Nanobody mutations against a bacterial ABM domain-containing protein

The target is an ABM domain-containing protein from bacteria.

Target sequence: MSIGRVTVLEFQSPEDVDAAEAYYEKIRDQAFPTLELVLNIRTGPTSLMSIATYPSYDAAARNLPARQVFQKEVRARVTDTFYHEGDITYFFQNAVPVVEKERQP

Starting nanobody, numbered sequentially along the chain: QVQLVETGGGLVQAGGSLRLSCAASGNISRIHMMGWFRQAPGKQRELVAAIYHSGSIYYADSVKGRFTISRDNTKGSVYLQMNSLKPEDTAVYYCAAEAYEGSNQLTEYWGRGTQVTVSS

Computed backbone of the complex, before any changes:
Amino acid sequence: MSIGRVTVLEFQSPEDVDAAEAYYEKIRDQAFPTLELVLNIRTGPTSLMSIATYPSYDAAARNLPARQVFQKEVRARVTDTFYHEGDITYFFQNAVPVVEKERQP
Amino acid sequence: QVQLVETGGGLVQAGGSLRLSCAASGNISRIHMMGWFRQAPGKQRELVAAIYHSGSIYYADSVKGRFTISRDNTKGSVYLQMNSLKPEDTAVYYCAAEAYEGSNQLTEYWGRGTQVTVSS
């Protein structure tokens, strides 16, 4: 059963949120190979909530060393942190929205 | 605040055994997970074994059947019994824990590591 990891970060500035997300995108596939899905929600100008899913608690735990590296890299940008994880007991996603066939030419 | 302290590392011949212990320097309540990671020279730190609050246990494939993780519920200590040691088990072994503090803040704790060296 998949599990969810909740991360809430408060940043020094809105630009720091952008920088942290850009860094995450850069390293995501290498650092977090067991990741299934991640959603980032900007809950305020300097506030970010991230929800990441993994197949199991051990799959998430295998990434703990890489998560520690990420946390150190963004530490200067962050003023407060909150982490939590637990079972995903409900999940629903509608059909994938119509894919734009005429993407920017 | 709370620190994890590993003991029991050392030098041992292939086929031998070692028992690692990990104790917290203070009180850790609401432990979600305790476990062991290891890092060999030039390699990334990897999860070896973990015990979760539920009682569920994980072992890496490379150590299944040879290593046994256990927990002393009274003291909050975790142990790793390592049998049939191989040279490839040579690494620094780190104790790690995740525990909920305050208003459900999941906090990570790491030890400084203990060297395990398995000679052939």

All structures and outcomes here are computed, so each verdict comes from a model and none from an experiment.

The first round changes the binder's Leu106 to Thr. This CDR3 leucine makes a backbone-to-backbone hydrogen bond with target Tyr83 and packs against Tyr83, His84 and Glu85 on that strand. For the mutation, predicted binding is far lower than for the starting design, which remains the running best. The model cannot place the variant reliably. A shorter, more polar side chain probably covers the strand less well.

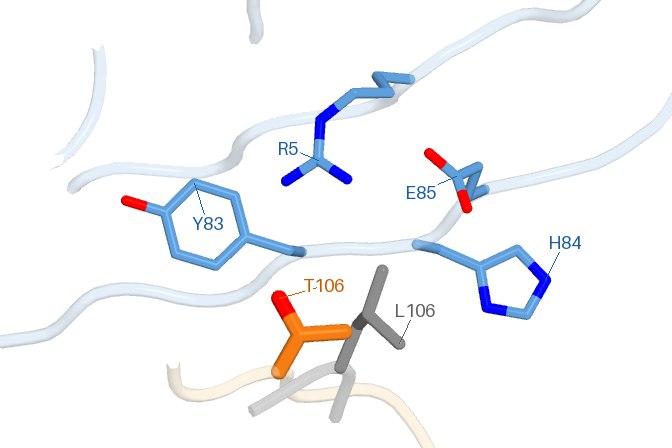
Leu106 to Thr near target Tyr83, His84 and Glu85, with the old side chain gray, the new one orange and target residues blue. Each close-up shows one of several predicted models, with close polar atoms joined by dashes; some don't hold up in repeat predictions, and the text doesn't count them.

The next round takes the same strand-packing residue, Leu106, to Asn. One would expect this variant to bind more weakly than the running best, and it is set aside. Its placement is also uncertain. Asparagine is close to leucine in size and shape, which suggests that the nonpolar character matters.

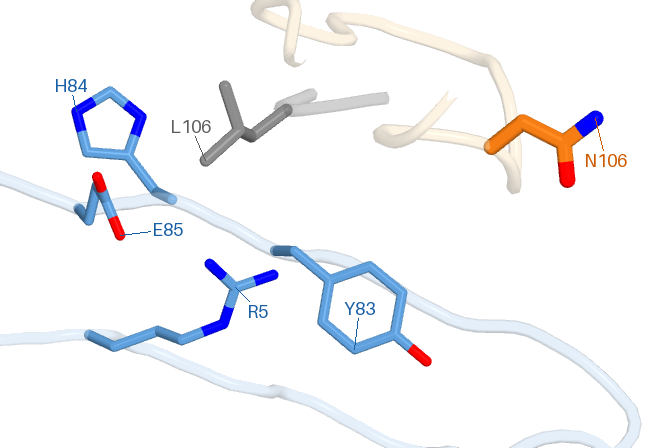
Leu106 to Asn, overlaid on the earlier pose, near target Tyr83, His84 and Glu85.

Round three changes Tyr100 to Asp in CDR3, where the tyrosine packs against target His84 and hydrogen-bonds to the backbone of Glu85. The predicted effect on binding is strongly unfavorable, and Tyr100 stays. No dependable pose emerges. Aspartate removes the ring and would bring a negative charge near Glu85, either of which could hurt.

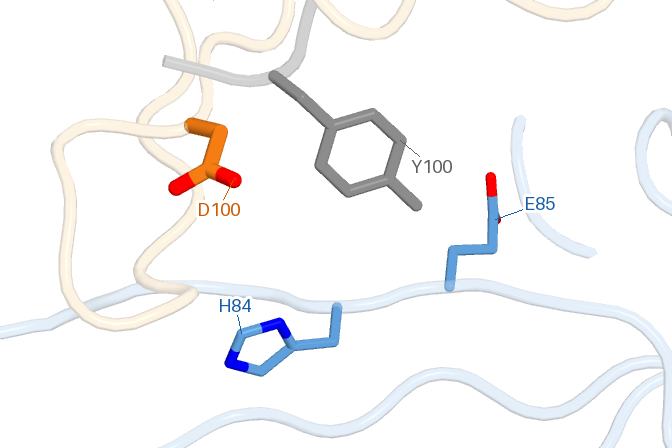
Tyr100 to Asp beside target His84 and Glu85.

Round four changes Tyr52 to Trp in CDR2. The tyrosine lies against target Tyr57 and hydrogen-bonds to the backbone of Tyr57 and Asp58, in a helix. In the model, the variant seems to bind much more strongly, and it becomes the running best. Trp52 gives up those hydrogen bonds but packs across Tyr57, Asp58 and Ala61. Broader coverage of the helix apparently outweighs the lost polar contacts.

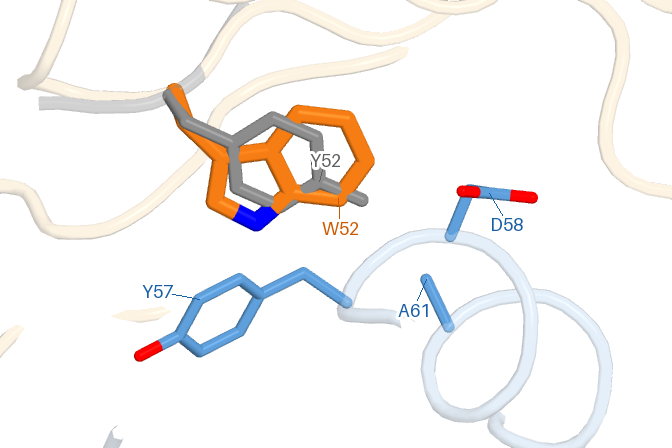
Tyr52 to Trp beside target Tyr57, Asp58 and Ala61.

With Trp52 carried forward, round five changes Leu106 to Tyr, again replacing the side chain that rests on target Tyr83, His84 and Glu85. The computed call is much weaker binding than the running best, so leucine stays. The complex has no reliable arrangement. A long, rigid ring may not fit where the backbones of binder and target meet.

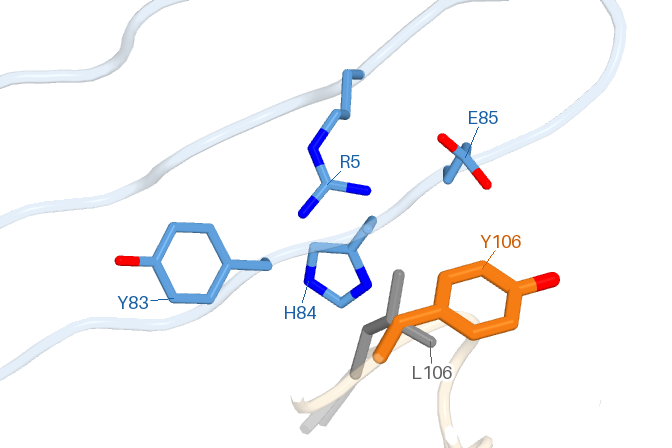
Leu106 to Tyr near target Tyr83, His84 and Glu85.

Round six combines Glu98 to Met with Tyr100 to Ser, both in CDR3. Glu98 forms a salt bridge with target Arg5 and packs on Leu64, but sits close to the like-charged Glu85; Tyr100 contacts His84 and Glu85. With both mutations present, predicted binding appears diminished, and neither is kept. Met98 packs against Leu64, Tyr83 and Glu85 without the salt bridge, while Ser100 has no lasting contact. Binder Leu47 gains packing on target Asp58, but binder His32 leaves Tyr57 and binder Gln105 loses its bond to Tyr83. The cost cannot be assigned to either mutation alone.

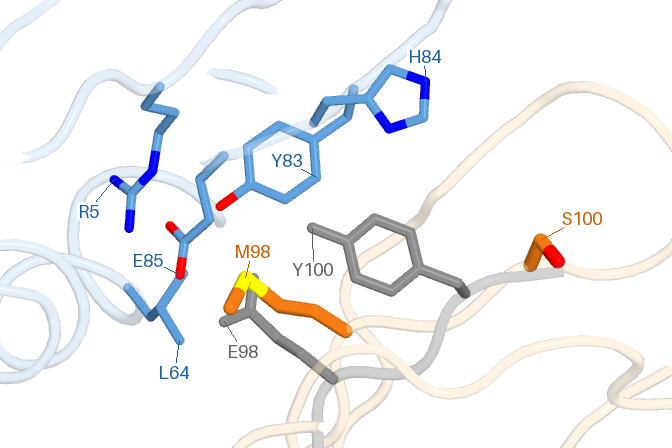
Glu98 to Met and Tyr100 to Ser among target Arg5, Leu64, Tyr83, His84 and Glu85.

Round seven tests Tyr100 to Asn alone, replacing the ring on target His84 with a neutral amide. For this mutation, modelled binding is far lower, and the running best stands. Asn100 holds no stable contact, and the same His32 and Gln105 contacts disappear as in the previous round. Since an uncharged replacement also fares poorly, loss of the ring is the likelier common cause.

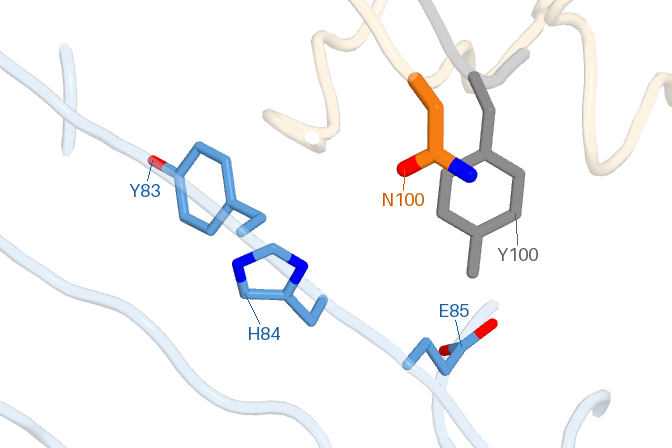
Tyr100 to Asn near target Tyr83, His84 and Glu85.

Round eight pairs His32 to Tyr in CDR1 with Gln105 to Ser in CDR3. His32 packs against target Tyr57 and Glu85 and hydrogen-bonds to Glu85; Gln105 packs on Phe82 and bonds to the backbone of Thr81 and Tyr83. One would expect this variant to bind more tightly, and it becomes the running best with both mutations. Tyr32 keeps the Glu85 contacts, and Ser105 keeps those with Phe82 and Tyr83. The Tyr57 and Thr81 contacts go, as does the bond from binder Tyr100 to Glu85. The contacts do not explain the gain, and neither mutation can take sole credit.

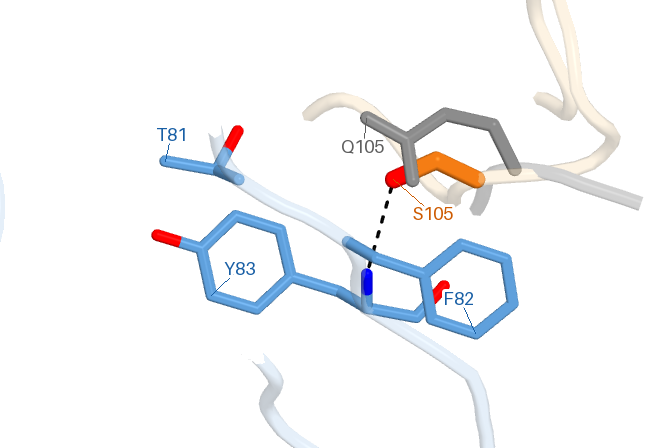
Gln105 to Ser beside target Thr81, Phe82 and Tyr83.

Round nine changes Glu108 to Thr in CDR3. In the running best, this glutamate packs on target Leu64 and forms a salt bridge with Arg67. The predicted effect on binding is essentially nil, and Glu108 is retained. Thr108 only grazes Leu64 and has no salt bridge, so that charge pair seems to contribute little.

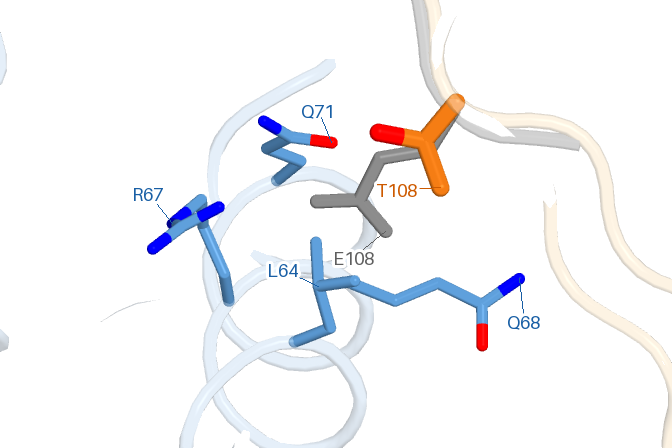
Glu108 to Thr near target Leu64, Arg67, Gln68 and Gln71.

Round ten changes Trp52 to Tyr, restoring the original residue where the indole covers target Tyr57, Asp58 and Ala61. The modelled variant seems to bind less strongly than the running best, so tryptophan stays. Tyr52 packs on Tyr57 and bonds to its backbone, but no longer covers Asp58 or Ala61. This supports the earlier inference that coverage matters more here than hydrogen bonding.

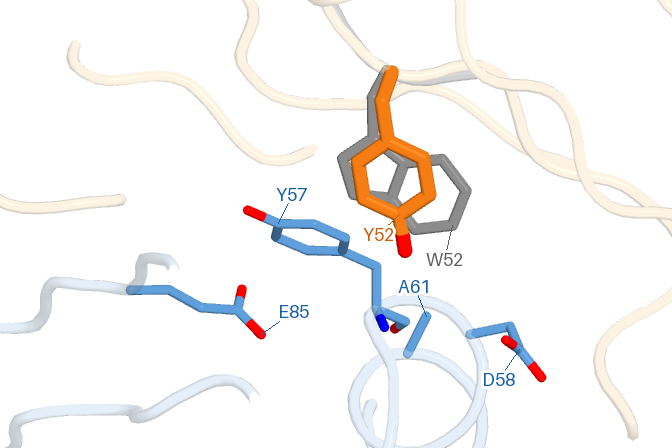
Trp52 to Tyr near target Tyr57, Asp58 and Ala61.

Round eleven changes Ser103 to Arg, at a CDR3 position that only brushes target Phe82. The computed call is about unchanged binding, and the running best keeps its serine. Arg103 makes equally little contact with Phe82. The side chain probably points mostly into solvent, where size and charge matter little.

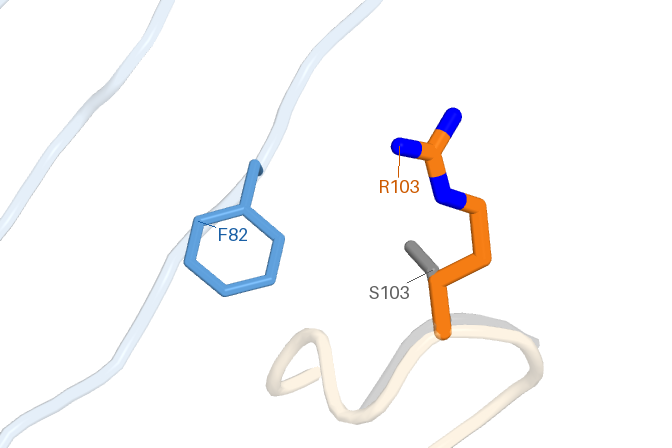
Ser103 to Arg near target Phe82.

Round twelve changes Ser105 to Phe. The serine sits against target Phe82 and hydrogen-bonds to the backbone of Tyr83. With phenylalanine present, predicted binding appears greatly diminished, and the mutation is dropped. The model finds no trustworthy pose. Although a ring might pair with Phe82, it offers no side-chain hydrogen bond and may crowd the strand.

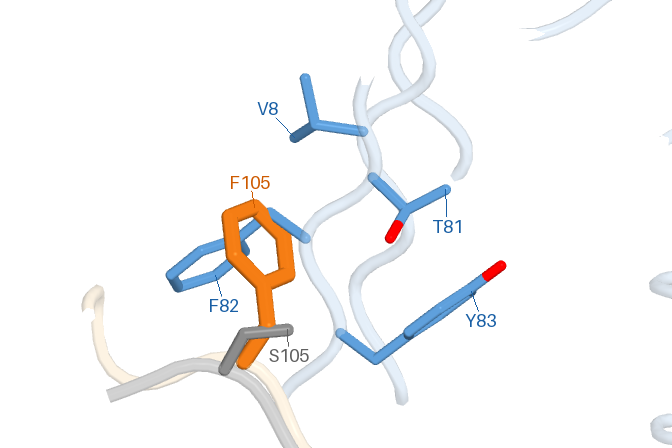
Ser105 to Phe, overlaid on the earlier pose, near target Thr81, Phe82 and Tyr83.

Round thirteen combines Trp52 to His with Tyr58 to His in CDR2. Trp52 spans target Tyr57, Asp58 and Ala61, while the binder's Tyr58 packs against the target's Asp58. For this pair, predicted binding is far lower, and neither mutation is kept. His52 touches only Tyr57, His58 still packs on Asp58, and the binder's framework Leu47 loses target Ala61. Smaller rings plausibly leave the helix less covered, though their separate effects are unknown.

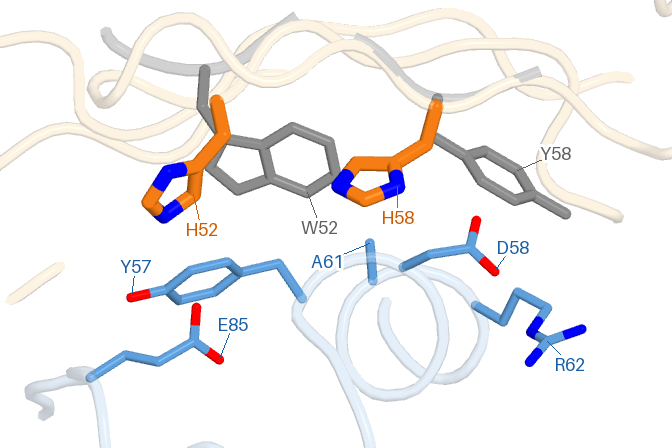
Trp52 to His and Tyr58 to His near target Tyr57, Asp58, Ala61 and Arg62.

Round fourteen changes the binder's Tyr58 to Arg, replacing the ring that lies on target Asp58. One would expect this variant to bind much more weakly than the running best, so tyrosine stays. Arg58 keeps the packing and adds a salt bridge with Asp58, but binder Leu47 again loses target Ala61. That loss accompanies both replacements of Tyr58, suggesting that tyrosine helps seat the framework on the helix in a way a charge pair cannot.

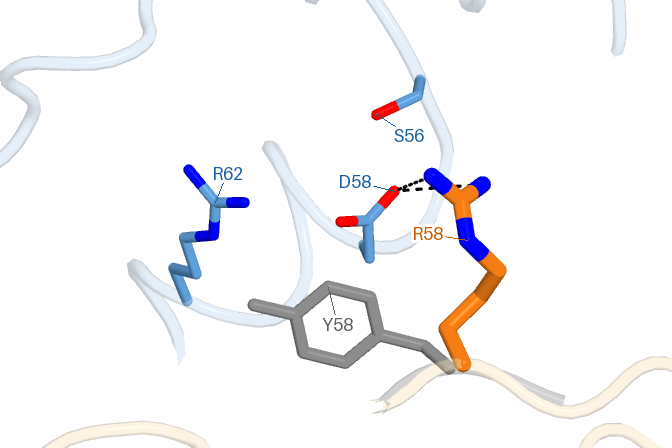
Binder Tyr58 to Arg near target Ser56, Asp58 and Arg62.

Round fifteen changes Leu106 to Gln. In the running best, the leucine pairs with the backbone of target Tyr83 and packs on Tyr83 and His84. The predicted effect on binding is strongly unfavorable, and Leu106 remains. The binder shifts position, leaving Gln106 without a persistent contact. Binder Ser105 lets go of Phe82 and Tyr83, and binder Trp52 leaves Ala61. Together with Thr, Asn and Tyr, this suggests that leucine's size and nonpolar surface anchor the whole pose.

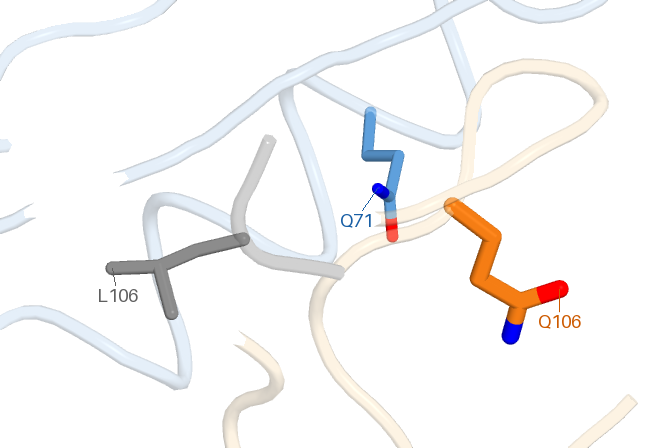
Leu106 to Gln, with the earlier binder overlaid on the variant's pose and target Gln71 drawn.

Round sixteen changes Ser54 to Asn, at a CDR2 position with no sustained target contact. In the model, the variant seems to bind more strongly, and it becomes the running best. Asn54 hydrogen-bonds to target Tyr57 and packs against it, and the binder's Ser56 now packs there too. The longer amide probably reaches a residue that serine could not, extending the patch beside Trp52.

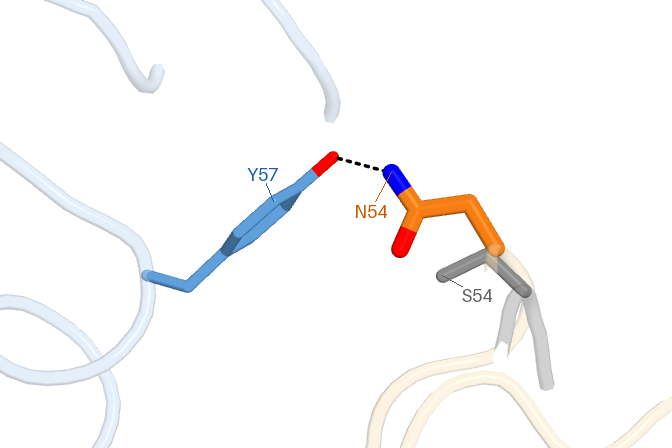
Ser54 to Asn beside target Tyr57.

With Asn54 carried forward, round seventeen changes Ser105 to Lys, replacing the small residue against target Phe82 and the Tyr83 backbone. The computed call is weaker binding than the running best, and serine stays. Lys105 keeps Phe82, forms a salt bridge with Asp80 and bonds to the backbone of Thr81 instead of Tyr83. Binder Tyr100 regains its bond to Glu85, and binder Glu108 pairs with Arg5. These gains do not account for the decline; the lost Tyr83 bond or the cost of ordering a long side chain might.

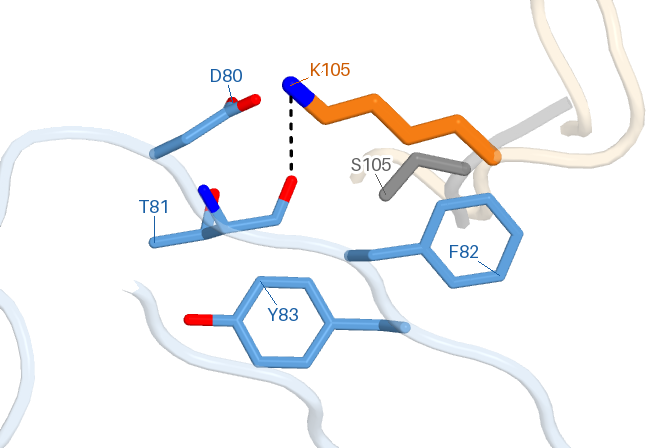
Ser105 to Lys near target Asp80, Thr81, Phe82 and Tyr83.

Round eighteen takes Ser105 to Thr at the same contact with target Phe82 and Tyr83. With threonine present, predicted binding appears unaffected, and the running best stands. Thr105 preserves both the Phe82 packing and the bond to the Tyr83 backbone, consistent with a site that suits a small hydroxyl side chain.

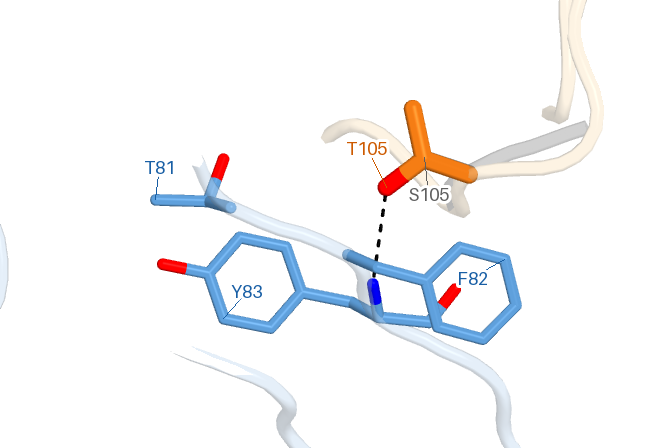
Ser105 to Thr beside target Thr81, Phe82 and Tyr83.

The best design overall comes from round sixteen and carries His32 to Tyr, Tyr52 to Trp, Ser54 to Asn and Gln105 to Ser. It is predicted to bind far better than the starting nanobody, and its interface is modelled with confidence.

Final sequence: QVQLVETGGGLVQAGGSLRLSCAASGNISRIYMMGWFRQAPGKQRELVAAIWHNGSIYYADSVKGRFTISRDNTKGSVYLQMNSLKPEDTAVYYCAAEAYEGSNSLTEYWGRGTQVTVSS

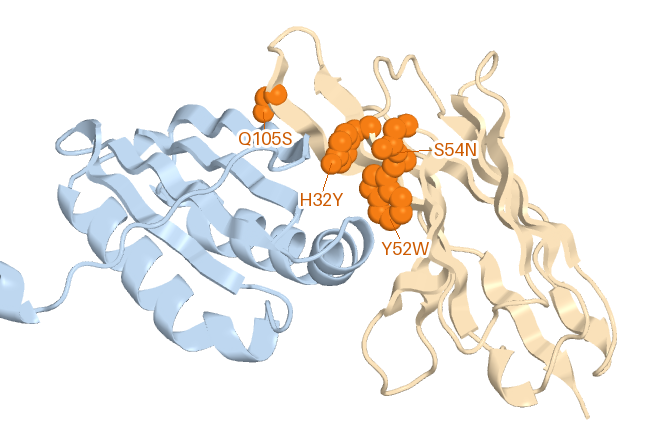
The whole final complex, with the target pale blue, the binder pale orange and side chains that differ from the start as orange spheres.

The predictions favor a binder that covers the target's helical face while holding the strand from Phe82 to Glu85. On the helix, they favor a broad aromatic, Trp52, over target Tyr57, Asp58 and Ala61, with the amide of Asn54 reaching Tyr57 and the binder's Tyr58 on Asp58. The binder's framework residues Phe37, Arg45, Leu47 and Trp110 cover the stretch from target Asp58 to Pro65, although none is tested by mutation.

On the strand, the predictions favor nonpolar Leu106 against target Tyr83 and His84, the ring of Tyr100 on His84, and Ser or Thr at binder position 105 bonding to the Tyr83 backbone. Binder Tyr32 contacts target Glu85, and binder Glu98 pairs with target Arg5 and Arg67, but neither is tested alone. Binder positions 103 and 108 tolerate the replacements tried.

The predictions disfavor polar or bulky substitutes for Leu106, small polar residues at 100, Phe or Lys at 105, and smaller rings at 52. They also argue against trading a well-fitted side chain for a salt bridge, since Arg58 and Lys105 each gain one and both lower predicted binding.